# Substitutions in a nanobody against a DsrE family protein

The target is a DsrE family protein from Rhodospirillales: MMRVMGITLADRSFERAHHAFVLAAGALALGREVVLFGGGLSVAALCRDWSSLDDVGLDQMFQSRGVAGFETLRSAIFELGGEVLACEAGMKASGLTQADLCPSVRICGVTTFLERTIDAQILSL

The starting nanobody, numbered sequentially along its chain, is: EVQLVESGGGLVQPGGSLRLSCAASGFTISDYAMSWVRQAPGKGLEWIGVILTDGMLFYNPSLKSLVTISRDNSKNTLYLQMNSLRAEDTATYYCARFLGNENGKSYSDRIIWGQGTTVTVSS

All structures here, and the effect of every substitution, come from computed predictions rather than measurement.

## Variant 1

Binder F58 touches target A25 and A29, and binder Y107 touches target E33. What follows from F to I at position 58 with Y to F at position 107?

Predicted binding is greatly improved, and this becomes the parent sequence. The nanobody shifts: I58 meets target A68, T72 and L73, while F107 covers target L28, G31, R32, E33 and G81. Binder S35 gains a hydrogen bond to the target's A29 backbone, and binder V37 reaches target L30. The new seating probably helps, but neither substitution can be credited from this variant alone.

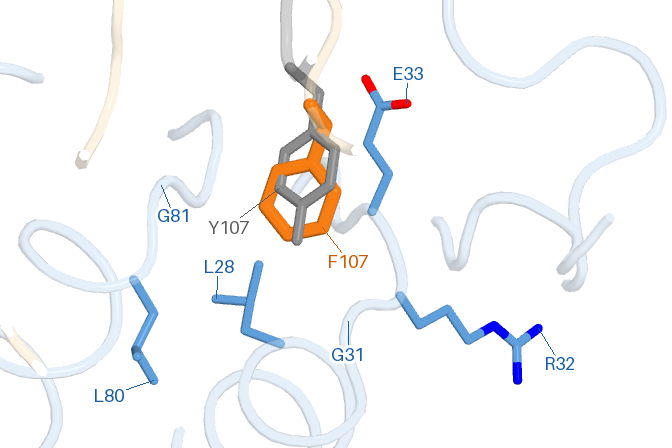
Y to F at position 107 near target L28 and G31 to E33, with the old side chain gray, the new orange and target residues blue. These views use one predicted model apiece and draw its polar contacts as dashes; the text counts only contacts that most of the models share.

## Variant 2

Binder F107 lies across target L28, G31 to E33 and G81. What does V in place of F at position 107 do?

It is predicted to destabilize the complex strongly. Valine reaches only target G81, and binder S35 and V37 lose their contacts. It seems too short to span this patch.

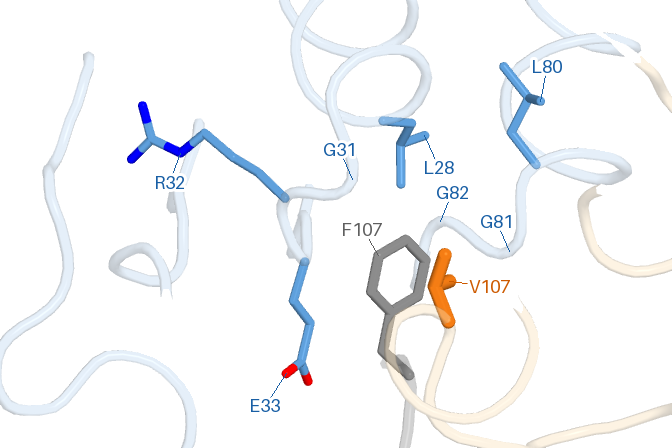
F to V at position 107, with target L28, G31 to E33 and G81.

## Variant 3

Binder A33 rests against target E79. How does A to E at position 33 fare?

The variant is a far poorer predicted binder. It cannot be placed reliably on the target, though repulsion between neighboring glutamates is a plausible cause.

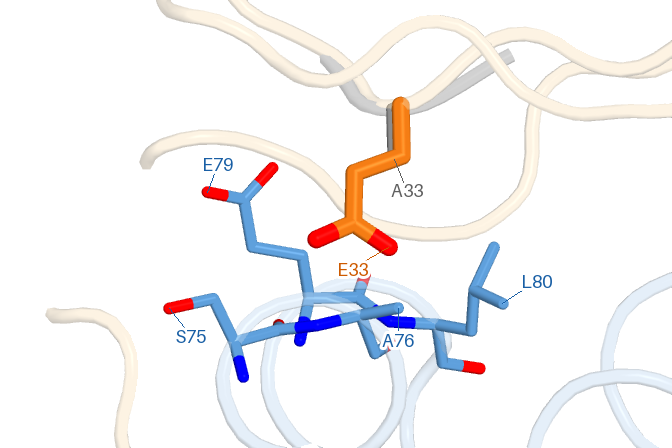
A to E at position 33, overlaid on the parent's pose near target E79 and L80.

## Variant 4

The binder's F107 ring spans target L28, G31 to E33 and G81. What happens with F to Y at position 107?

Predicted binding is essentially unchanged, and the parent sequence keeps F107. Tyrosine covers the same patch, adding hydrogen bonds to the backbone of target L28 and L80 without evident benefit. This variant differs from the start only by I58, so that substitution suffices for the earlier gain.

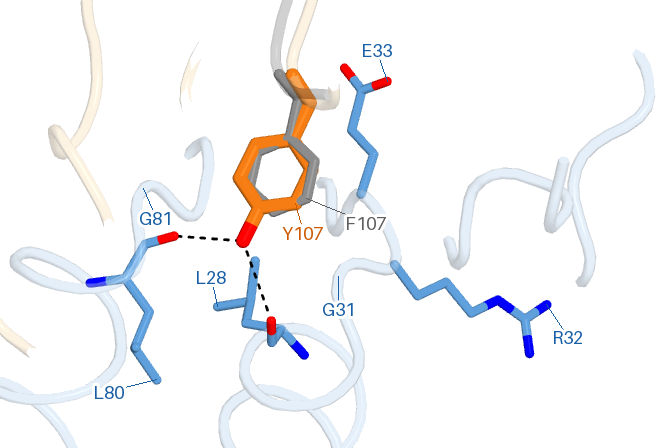
F to Y at position 107, with target L28, G31 to E33 and L80.

## Variant 5

Binder L52 touches target S75, A76 and E79, while binder F107 covers the patch around target G31. What comes of L to Y at position 52 with F to V at position 107?

The pair is far inferior by the score, and no dependable pose emerges. V107 is already damaging alone, so the effect of Y52 stays unknown.

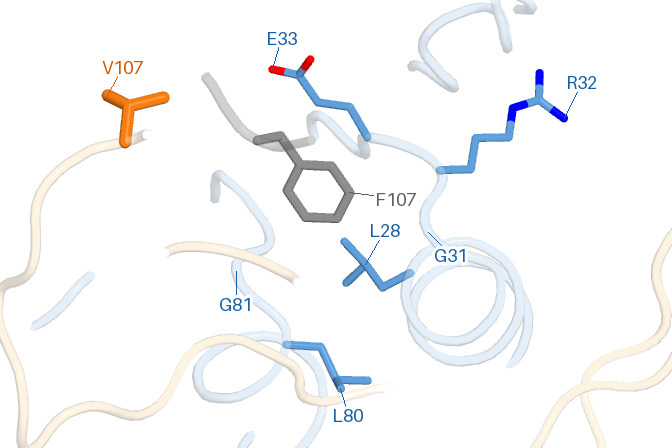
F to V at position 107, overlaid on the parent's pose near target L28 and G31 to E33.

## Variant 6

Binder M56 leans on target T72. What is the effect of M to D at position 56?

It is predicted to stabilize the complex, and D56 joins the parent sequence. Aspartate keeps the contact and adds a hydrogen bond to T72. A carboxylate likely suits the threonine's hydroxyl better than methionine does.

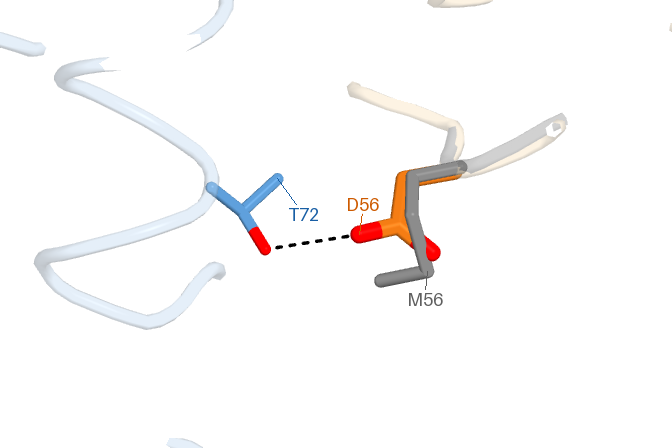
M to D at position 56, beside target T72.

## Variant 7

Binder A33 touches target E79, and binder V50 touches target A29 and L80. How do A to K at position 33 and V to L at position 50 fare together?

Predicted binding is sharply reduced. K33 forms a salt bridge with target E79 and L50 keeps valine's partners, but binder T53 loses its backbone hydrogen bond to E79, and binder L52 leaves target S75 and E79. Extra bulk at either position may pry the binder's CDR2 loop away.

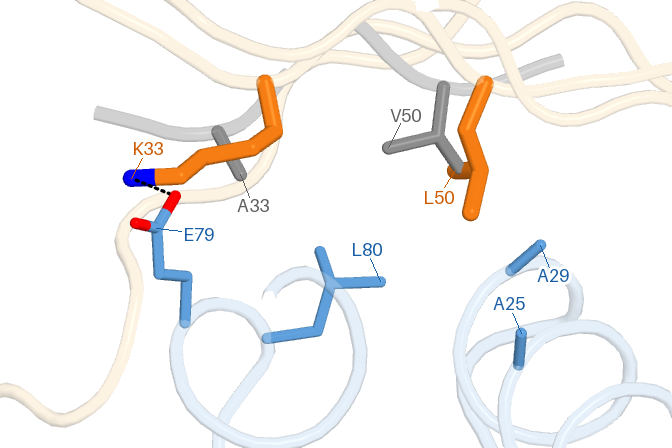
A to K at position 33 and V to L at position 50, with target A29, E79 and L80.

## Variant 8

Binder I58 contacts target T72 and L73, and binder F98 contacts target L28, A29 and L80. What about I to F at position 58 with F to H at position 98?

Together they are predicted to be harmless, but neither is carried forward. F58 meets target V22, A25, A68 and L73. H98 loses target L28, and the backbone hydrogen bond between binder G100 and target E79 disappears. Both substitutions may be tolerated, or their effects may cancel.

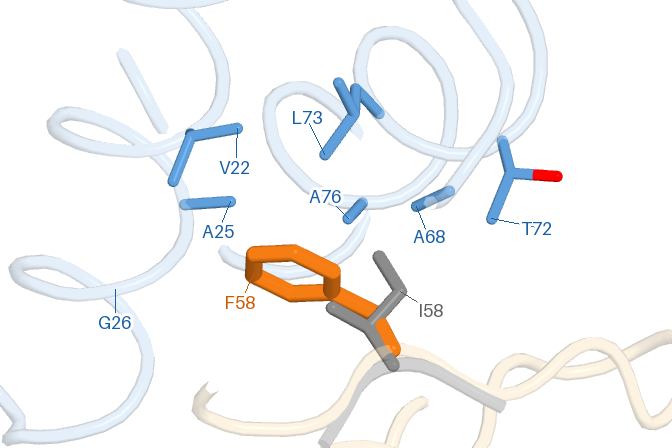
I to F at position 58, with target V22, A25, A68 and L73.

## Variant 9

Binder F98 sits against target L28, A29 and L80. What does F to W at position 98 bring?

The result is a much poorer predicted binder. Tryptophan adds target G31, but binder V37 and W113 lose target L30, and binder S35 loses its hydrogen bond. The larger ring probably wedges the neighboring surfaces apart.

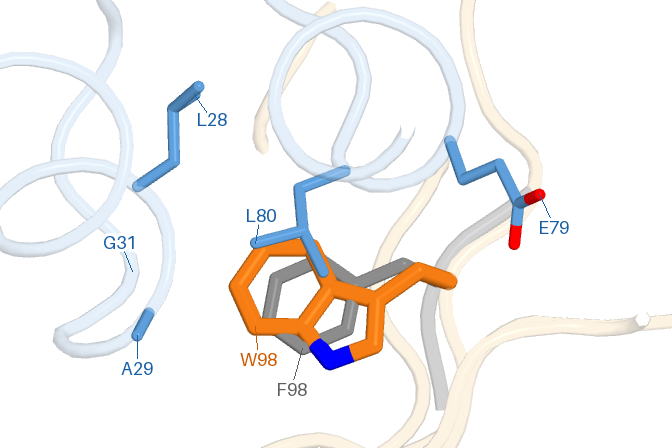
F to W at position 98, with target L28, A29, G31 and L80.

## Variant 10

Binder V50 nestles against target A29 and L80. How does V to M at position 50 compare?

It is inferior by the score. Methionine trades target A29 for A25, and binder S35 loses its bond to A29, although binder K64 gains contact with target G66. A longer side chain seems to disturb the close fit.

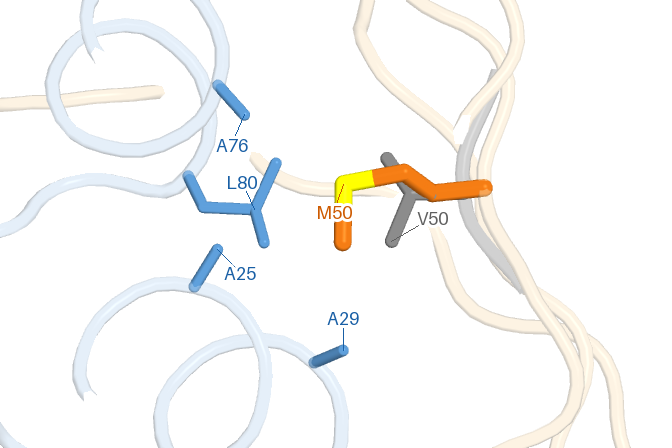
V to M at position 50, with target A25, A29 and L80.

## Variant 11

Binder T53 rests on target E79 and hydrogen-bonds to it through both backbone and side chain. What follows from T to S at position 53?

Predicted binding stays about level, and the parent sequence retains T53. Serine loses the packing but keeps both bonds, suggesting that threonine's methyl group matters little.

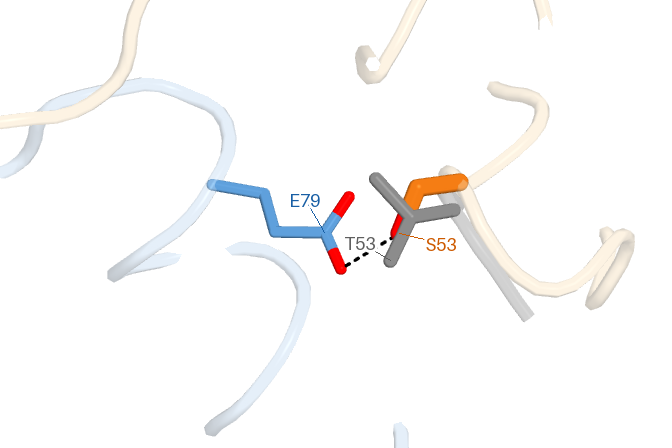
T to S at position 53, beside target E79.

## Variant 12

Binder D56 hydrogen-bonds to target T72, and binder I111 touches target G31. What results from D to L at position 56 with I to A at position 111?

The combination is predicted to be very harmful. Leucine touches T72 but cannot supply the hydrogen bond, and alanine makes no lasting target contact. Either loss, or both, could be responsible.

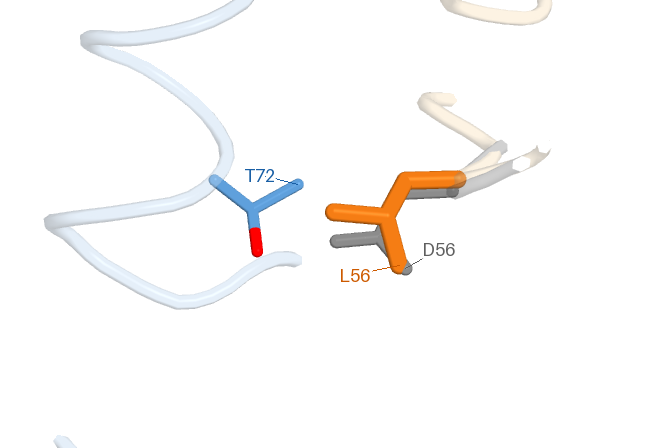
D to L at position 56, beside target T72.

## Variant 13

Binder F98 touches target L28, A29 and L80, while binder N101 touches target G81 and hydrogen-bonds to the G82 backbone. How do F to I at position 98 and N to L at position 101 fare?

They are predicted to destabilize the complex greatly. I98 misses target L28, and L101 loses the G82 bond. Hydrogen bonds from binder D56 and G100 also vanish. These losses probably contribute, but the two substitutions cannot be separated here.

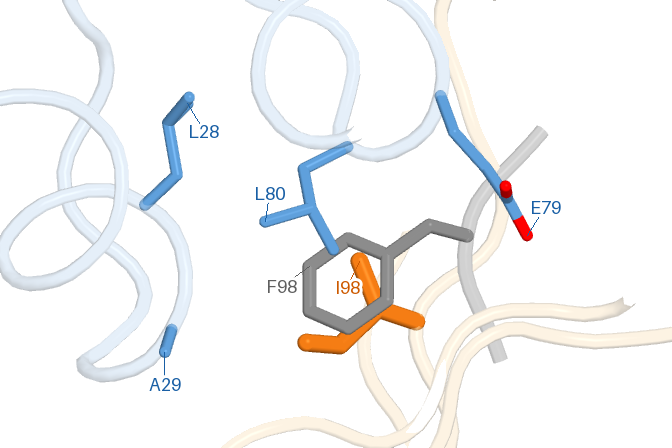
F to I at position 98, with target L28, A29 and L80.

## Variant 14

Binder N101 engages target G81 and G82. What does N to L at position 101 do alone?

Predicted binding falls steeply. Leucine moves to target E79, binder L99 replaces G100 as E79's backbone partner, and binder F107 loses target L28 and G31. The asparagine's hydrogen bond likely holds the CDR3 loop in register.

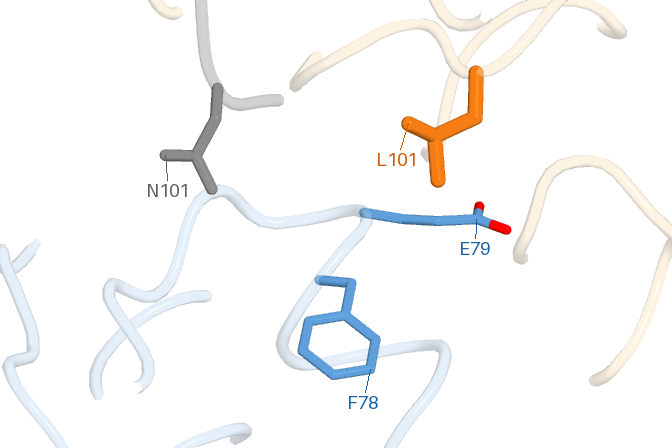
N to L at position 101 near target F78 and E79, with the parent overlaid on the new pose.

## Variant 15

Binder I58 touches target T72 and L73, and binder F98 touches target L28, A29 and L80. What comes of I to S at position 58 with F to W at position 98?

This variant is far inferior by the score, and its placement is too uncertain for contacts to explain why. W98 is damaging alone, so serine's share is unknown.

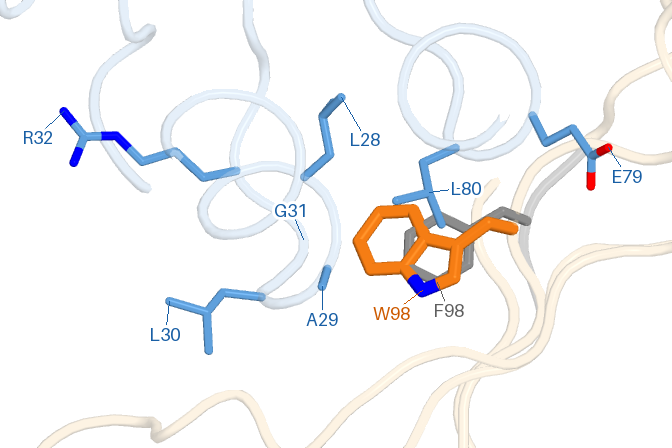
F to W at position 98, overlaid on the parent's pose near target L28, A29 and L80.

## What the predictions favor

The best design is variant 6, a far better predicted binder than the start, carrying D56, I58 and F107: EVQLVESGGGLVQPGGSLRLSCAASGFTISDYAMSWVRQAPGKGLEWIGVILTDGDLIYNPSLKSLVTISRDNSKNTLYLQMNSLRAEDTATYYCARFLGNENGKSFSDRIIWGQGTTVTVSS

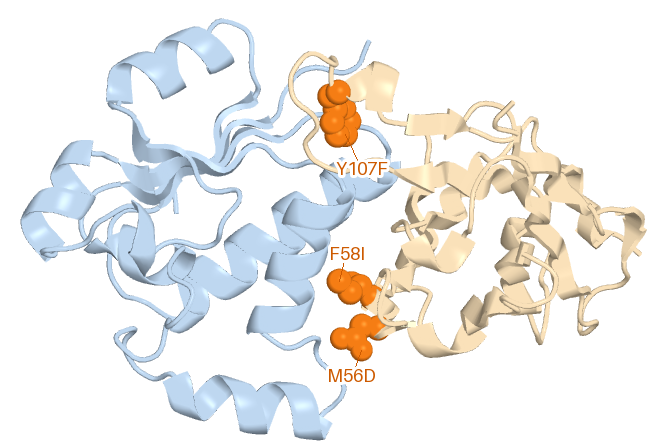
The final complex, with the target pale blue, the binder pale orange and side chains changed from the start as orange spheres.

The predictions favor a close fit against target L28 to E33 and T72 to G82. On the binder, position 107 wants an aromatic ring, F or Y, rather than valine. Position 98 suits F, with H tolerated alongside F58, but not W. Isoleucine at 58 improves the starting design, though it is not indispensable in every background.

The favored polar binder residues are D56 for target T72, T or S at 53 for target E79, and N101 for the target's G82 backbone. Replacing these hydrogen-bonding groups with hydrocarbon is best avoided, most clearly at 101.

Binder positions 33 and 50 do best as compact A and V, and neither charge tried at 33 appears in a favorable variant. Added bulk is disfavored when it costs existing contacts, especially binder S35's bond to target A29 and the framework's hold on target L30.